A tyrosine on a helix, with a second tyrosine one turn along, marks this site on an EngA-type G domain of the GTPase Der from Caldicellulosiruptor saccharolyticus. The binder is a nanobody of 122 residues, numbered sequentially along its chain. All structures and outcomes here come from computer modelling, and none has been measured.

Target sequence: PTVAIVGRPNVGKSTLFNRLIGERRAIVDDTPGITRDRIVGETEWRGITFNVIDTGGIEPYSEDIILKQMRRQAQFAIDMSDVIIFMVDGKTGLTDADREVANMLRVSKKPIVLAVNKIDNISEQPIIYEFYELGLSDPIPMSAEHGSGVGDVLDAVVSYFDKVG

Starting nanobody: QVQLVETGGGLVQAGGSLRLSCAASGNIFGVLLNGWYRQAPGKQRELVAAISGTGKIFYADSVQGRFTISRDNAKNAVYLQMNSLTPEDTAVYFCNAILQDEDGLLPPLKYWGQGTQVTVSS

Computed backbone of the complex, before any changes:
Amino acid sequence: PTVAIVGRPNVGKSTLFNRLIGERRAIVDDTPGITRDRIVGETEWRGITFNVIDTGGIEPYSEDIILKQMRRQAQFAIDMSDVIIFMVDGKTGLTDADREVANMLRVSKKPIVLAVNKIDNISEQPIIYEFYELGLSDPIPMSAEHGSGVGDVLDAVVSYFDKVG
Amino acid sequence: QVQLVETGGGLVQAGGSLRLSCAASGNIFGVLLNGWYRQAPGKQRELVAAISGTGKIFYADSVQGRFTISRDNAKNAVYLQMNSLTPEDTAVYFCNAILQDEDGLLPPLKYWGQGTQVTVSS
């Protein structure tokens, strides 16, 4: 099974990816006619092995560029992965780009795990409940930097693997 | 078309109890979240309690242990049992619902009730 992580720049995608992989493994795929780089790592959760794809991206300085990159990441994840982790920023809150990408993900019917990153106190942050407006799975609070909640996200991810098999 | 109607508000003495009800009418294809909010005069509306479609429950710190949210799916109703009320609980209480689109393809729709007044006298 293959899992992709999608989200805004600086939401914590690379931090989560590195935490899951431990040691960075890079595979560059320069397929003719496709001009993108991908980083793929293998990881395990509770005895279940799967691949994680970093969807990439550069630091844009305008909201229009951010949305275009997120749409590209989302479409790649829809095409190439079995389960998508959609990572949103708990400090910033729900953005219009998040809503647009959520619409793409919802229409795709792919299994989505909605992860709300940058939550320092998981049990007491009401901002999590704003993310129900995305119409995806129940939002799961986490901190990629500190590791809290990551297990709950991975539990949700692996729960979908039987549904894709 | 979905409509939310709150009932159960009123005047109560400090230490008393009230039970708010929120009845939903119309075609409901799935509940993502039900919530109760309140707004006191001169203050911002705040989330008091919420219950997700899967049963996860949240309470604001100010009401933890005194208020209980519940949902009756057969009646399409959400309740807020409010015990040990204090004058600081005086507010207009609004119920809220985030509901799934029929096919799940369109964004969810957010609905609000008109609100019900709760007044706690000392």

At the start, the nanobody's CDR1 and CDR2 loops lie against the target's Tyr129 and Tyr132, with CDR2 also reaching Asp138. CDR3 covers the target's Glu133, Leu134 and Gly135. Each mutant is built from, and compared with, the running best, which is initially this design.

What does L106G do in CDR3?

Prediction: It is expected to strengthen binding, and it becomes the running best. The binder's leucine only grazes target Arg106, whereas the glycine hydrogen-bonds to that residue through the backbone. Glycine's flexibility probably lets the loop turn toward the arginine.

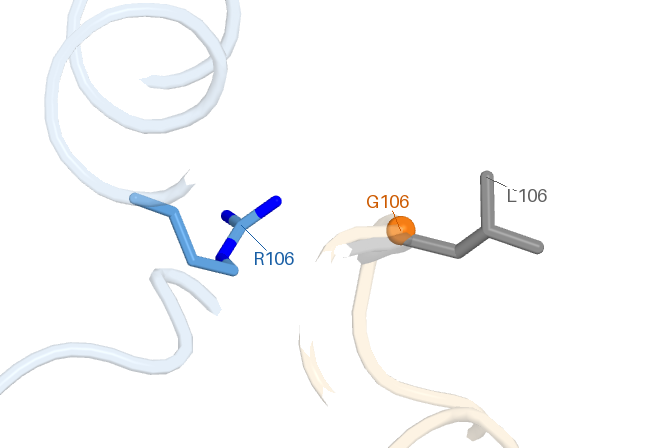
L106G beside target Arg106, with the old side chain gray, the new one orange and the target's residues blue. These views use one predicted model apiece and draw its polar contacts as dashes; the discussion ignores those that don't recur across predictions.

How does P108N, also in CDR3, fare?

Prediction: This mutant is expected to be a much weaker binder and is dropped. The binder's Pro108 rests on target Glu133, Leu134 and Gly135, and with asparagine there the model finds no reliable placement for the nanobody. A polar, more flexible residue may sacrifice both packing and loop shape.

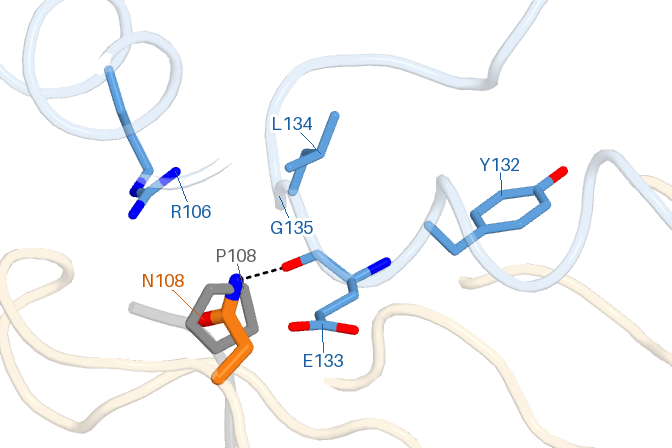
P108N with target Arg106, Tyr132, Glu133, Leu134 and Gly135.

What about L33A in CDR1 with S52K in CDR2?

Prediction: Together they are predicted to weaken binding sharply, so neither is kept. The binder's Leu33 lies against both target tyrosines and its Ser52 against Tyr132, while the mutant's position is uncertain. A long lysine may crowd the space serine fills, but the two effects cannot be separated.

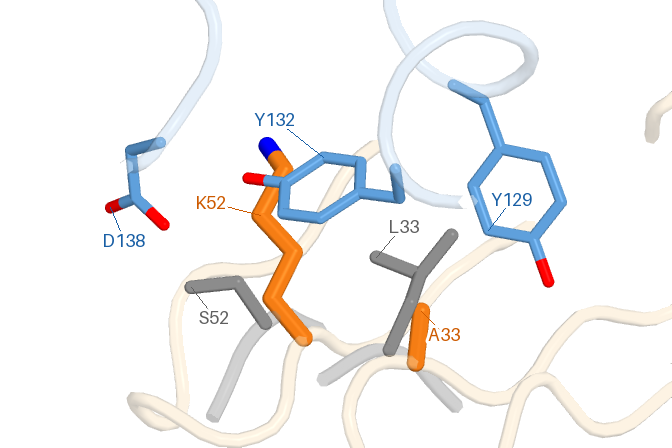
L33A and S52K with target Tyr129, Tyr132 and Asp138.

What comes of S52A and F58H in CDR2, with G106R and P107L in CDR3?

Prediction: A far weaker binder is expected, and the running best stands. No dependable complex emerges. The set alters the binder's contacts with both target tyrosines and replaces the glycine bonded to target Arg106. A new arginine might repel that one, though any of the four could contribute.

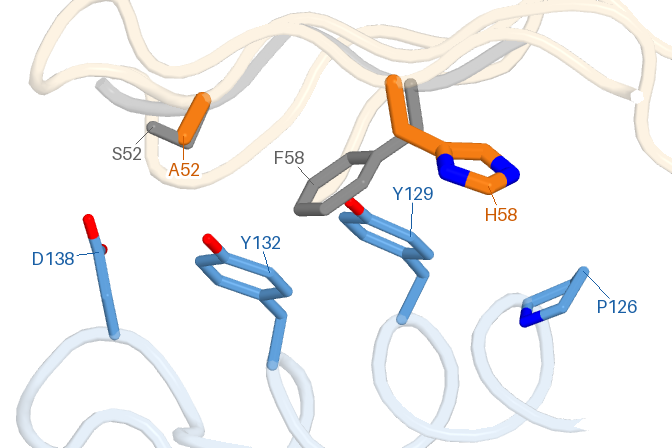
F58H and S52A with target Pro126, Tyr129, Tyr132 and Asp138.

And S52N in CDR2, with G104L, G106P and P107L in CDR3?

Prediction: These are predicted to weaken binding greatly and are discarded. The model cannot settle on a bound arrangement. Two flexible binder glycines near target Arg106 are replaced and a proline shifts along the loop, which could distort CDR3, but no mutation is tested alone.

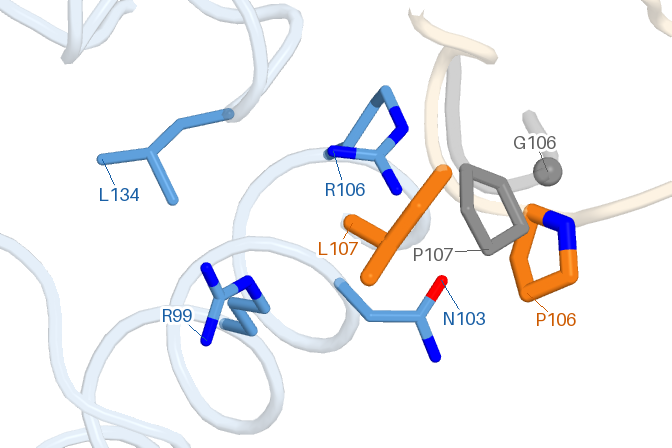
P107L and G106P with target Arg99, Asn103, Arg106 and Leu134.

How do L33V, S52P, I98V and G104K, spread over all three CDRs, compare?

Prediction: Binding is expected to stay about the same, so the running best is retained. The binder's Val33 keeps target Tyr132 but loses Tyr129, and its Val98 keeps Glu133 but loses Tyr132. Its Pro52 lies on Tyr132 as serine does, and its Lys104 only skims Arg106. These positions seem to allow some variation, at least in combination.

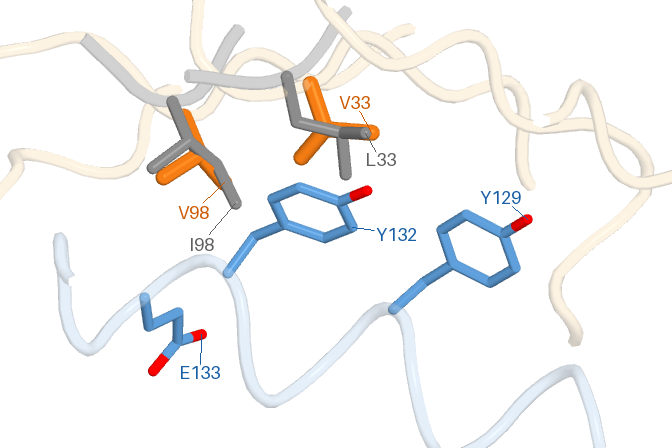
I98V and L33V with target Tyr129, Tyr132 and Glu133.

What happens with P108A in CDR3?

Prediction: The mutation is predicted to weaken binding severely and is left behind. Alanine still touches target Glu133 but loses the proline's contacts with Leu134 and Gly135. A small nonpolar side chain apparently cannot substitute for the ring.

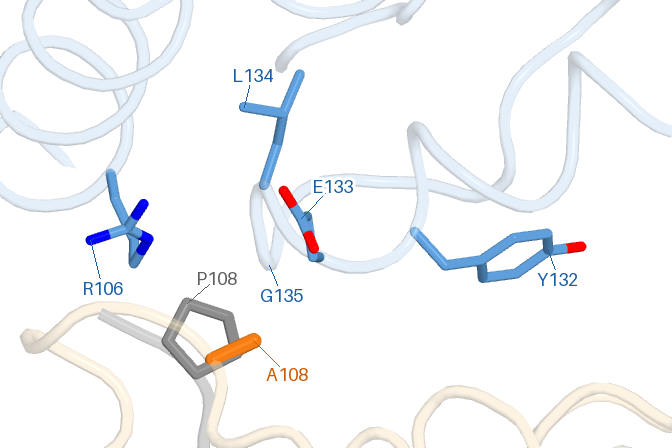
P108A with target Arg106, Tyr132, Glu133, Leu134 and Gly135.

What do T54Y and Y59R do in CDR2?

Prediction: They are expected to give a weaker binder and are not adopted. The binder's Thr54 hydrogen-bonds to target Asp138, which the bulky tyrosine merely brushes. Arginine at 59 also gives up a faint contact with target Glu124. The lost hydrogen bond is a plausible cause, though it is not isolated.

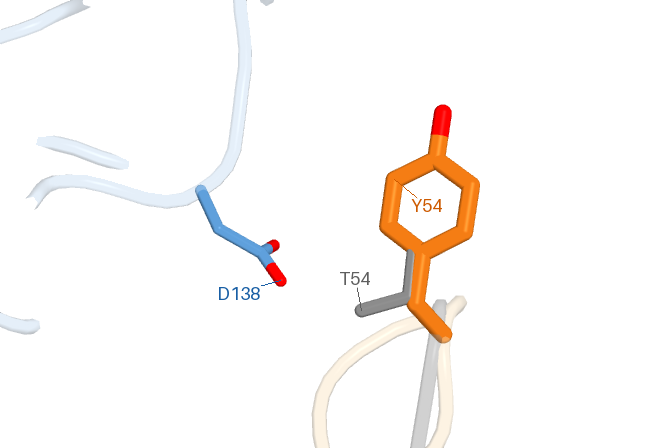
T54Y beside target Asp138.

What follows from L33R, F58Y, Y59R and L105K, across the three CDRs?

Prediction: Binding is predicted to weaken drastically, and the set is rejected. The mutant has no trustworthy docked position. It adds three positive charges, one replacing a binder leucine on the target's tyrosines and another replacing Leu105, whose backbone bonds to target Arg106. Charge repulsion or poor packing could be responsible.

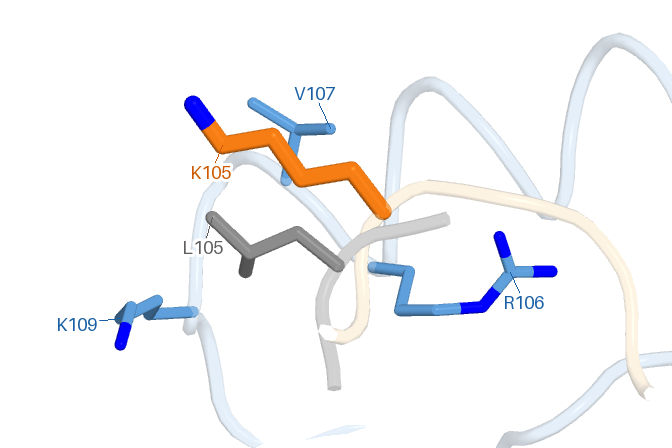
L105K, laid onto the earlier design's pose, with target Arg106, Val107 and Lys109.

What is the effect of F58I alone in CDR2?

Prediction: The mutant is expected to be a weaker binder, so phenylalanine stays. The binder's Phe58 sits against target Tyr129, while isoleucine makes no lasting contact with the target. Hydrophobicity alone seems insufficient without the ring's reach and flat face.

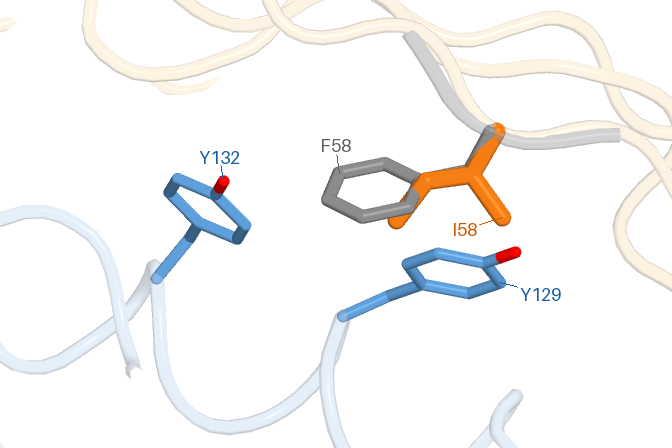
F58I with target Tyr129 and Tyr132.

What if L33S, T54V, F58I and I98V are made together across the CDRs?

Prediction: They are predicted to weaken binding heavily, and none is carried forward. The model gives no credible complex. Besides the unfavorable F58I, the set removes the binder hydroxyl facing target Asp138 and shrinks two side chains on the target's tyrosines, so losses may be accumulating.

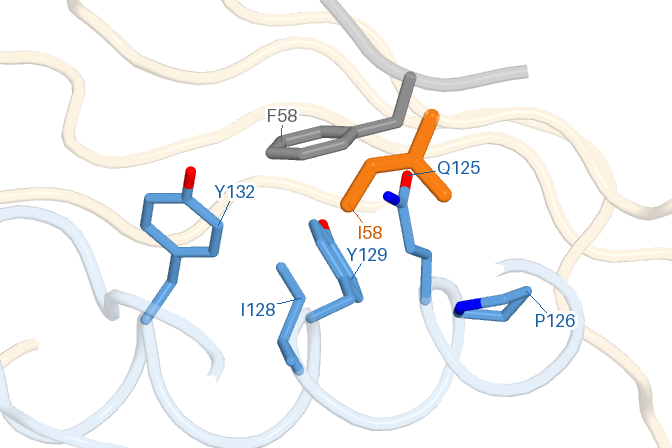
F58I with target Gln125, Pro126, Ile128, Tyr129 and Tyr132.

How do Q100R and K110R in CDR3 perform?

Prediction: This pair is expected to make a stronger binder and becomes the running best. Where the binder's Gln100 has no stable contact, arginine reaches the backbone of target Gly135 with a hydrogen bond. The binder's Leu32 now also packs against Gly135, and its Arg110 preserves the salt bridge to Glu133. The new contacts at Gly135 may explain the gain.

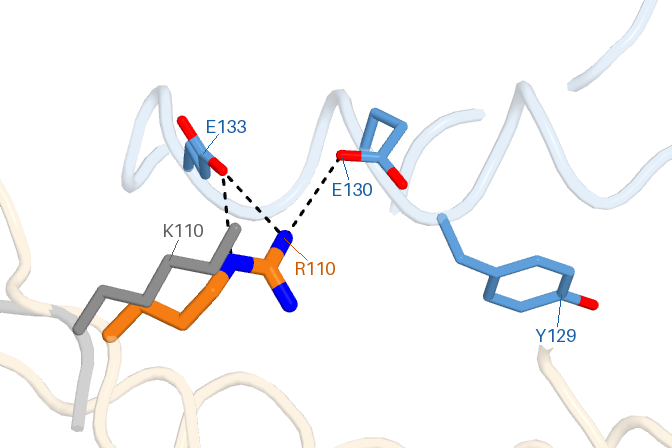
K110R with target Tyr129, Glu130 and Glu133.

What does L32H do in CDR1?

Prediction: It is predicted to weaken binding and is set aside. Histidine rests on target Gly135 as leucine does, but the binder's Arg100 loses its hydrogen bond there. The cost may therefore be indirect, through a disturbed neighbor.

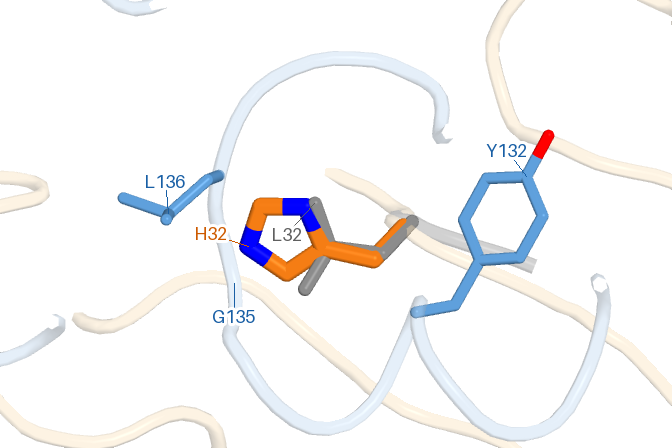
L32H with target Tyr132, Gly135 and Leu136.

How does P108L in CDR3 turn out?

Prediction: A much weaker binder is expected, and proline remains. With leucine replacing the ring on target Glu133, Leu134 and Gly135, the nanobody cannot be placed with confidence. Polar, small and large hydrophobic replacements have all fared badly, suggesting that proline's shape and backbone constraint are what count.

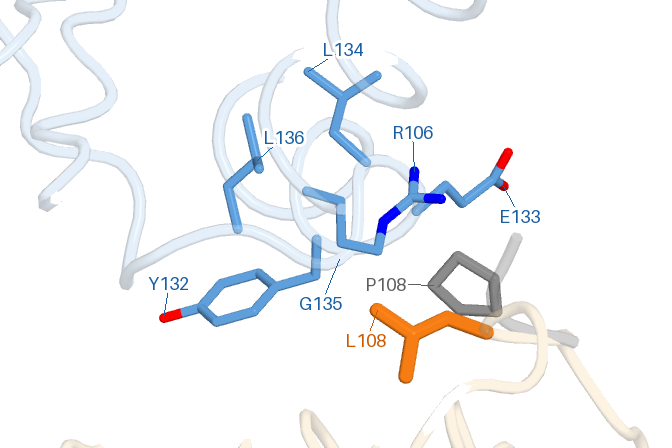
P108L, laid onto the earlier design's pose, with target Arg106, Tyr132, Glu133, Leu134, Gly135 and Leu136.

What results from L33G in CDR1, with D101S, P107E and R110K in CDR3?

Prediction: The combination is predicted to strengthen binding and takes over as the running best. The binder's Gly33 gives up leucine's packing on the tyrosines, but its Asn34 and Gly35 gain backbone hydrogen bonds to target Tyr129, and framework Tyr37 packs against that ring. Meanwhile the binder's Phe58 leaves Tyr129 and its Lys56 stops packing on Asp138. Removing the leucine may let Tyr129 settle deeper, although no mutation can be credited alone.

In CDR3, Ser101 makes no steady contact, like the aspartate before it. Glu107 lightly touches target Arg99, Asn103 and Arg106, where a negative charge could suit the arginines. The restored Lys110 keeps the salt bridge to target Glu133, despite lying near the like-charged Arg99.

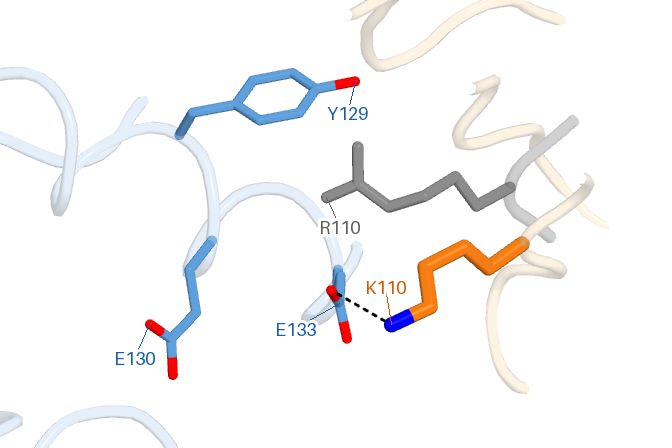
R110K with target Tyr129, Glu130 and Glu133.

What about S52T in CDR2 with L105E in CDR3?

Prediction: This mutant is expected to be a weaker binder and is not kept. The binder's Thr52 still touches target Tyr132 and its Glu105 still touches Lys109, but positions 105 and 106 both lose their backbone bonds to target Arg106. The binder's Thr54 also loses its bond to Asp138. These losses apparently outweigh the return of its Phe58 to Tyr129.

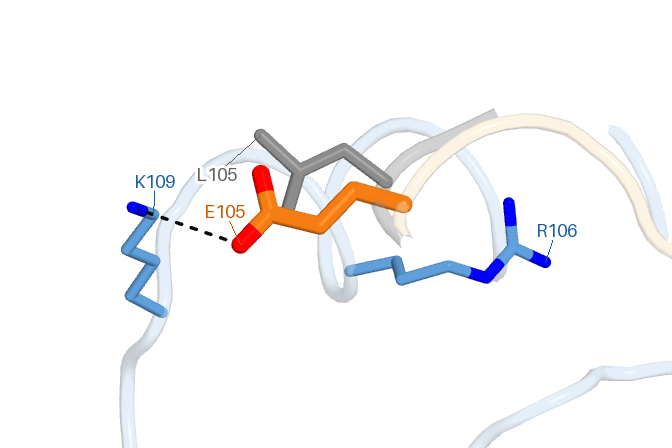
L105E with target Arg106 and Lys109.

What does N34R do in CDR1?

Prediction: It is predicted to leave binding essentially unchanged, so the running best stays. Arginine keeps asparagine's hydrogen bond to target Tyr129, probably because that bond uses the backbone. The binder's Phe58 regains contact with Tyr129, with no evident benefit.

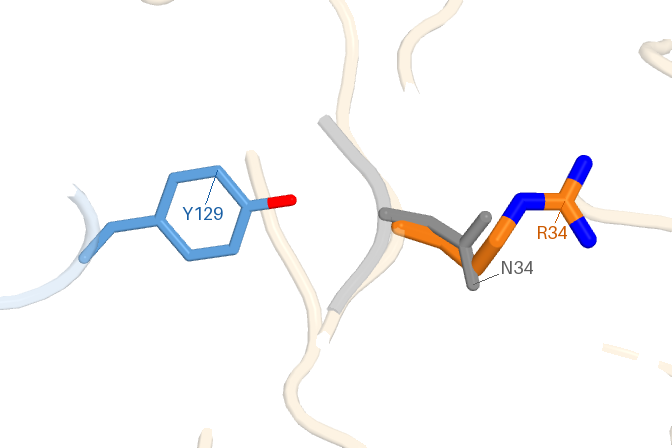
N34R beside target Tyr129.

The best design overall carries L33G, Q100R, D101S, L106G and P107E, with position 110 back at lysine. It is expected to be a far stronger binder than the start, and its interface is modelled with confidence.

Final nanobody: QVQLVETGGGLVQAGGSLRLSCAASGNIFGVLGNGWYRQAPGKQRELVAAISGTGKIFYADSVQGRFTISRDNAKNAVYLQMNSLTPEDTAVYFCNAILRSEDGLGEPLKYWGQGTQVTVSS

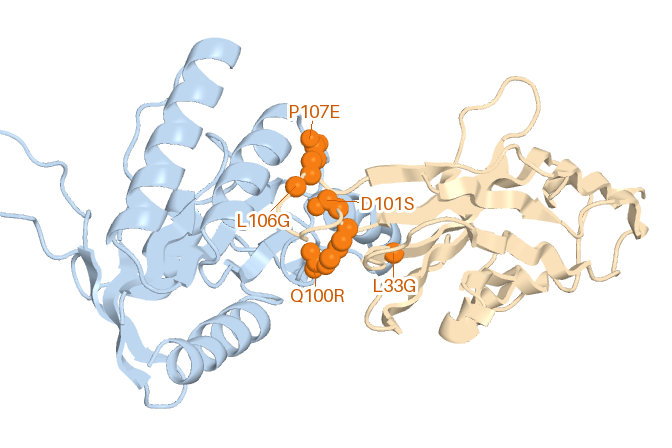
The whole final complex, with the target pale blue, the binder pale orange and the side chains that differ from the start as orange spheres.

What, then, does this target want from a binder? The predictions favor enclosing target Tyr129, with backbone hydrogen bonds from binder positions 34 and 35, a hydrogen bond from Asn96, and packing from Tyr37, Leu47, Ala50 and Ile98. This arrangement comes with glycine at binder position 33. Beside it, they favor a compact residue at 52 against target Tyr132, threonine at 54 for target Asp138, and phenylalanine at 58, which ends up on target Gln125, Ile128 and Tyr132.

In CDR3, the clearest preference is for Pro108 over target Glu133, Leu134 and Gly135. The predictions also favor Leu105 and Gly106 presenting backbone to target Arg106, and lysine or arginine at 110 for Glu133. Binder Leu32 suits target Gly135, and Arg100 arrives with a predicted gain, though its bond is not among the final contacts. They argue against replacing Pro108, trading Phe58 for isoleucine or Leu32 for histidine, and making combinations that break the hydrogen bonds to target Arg106 or Asp138.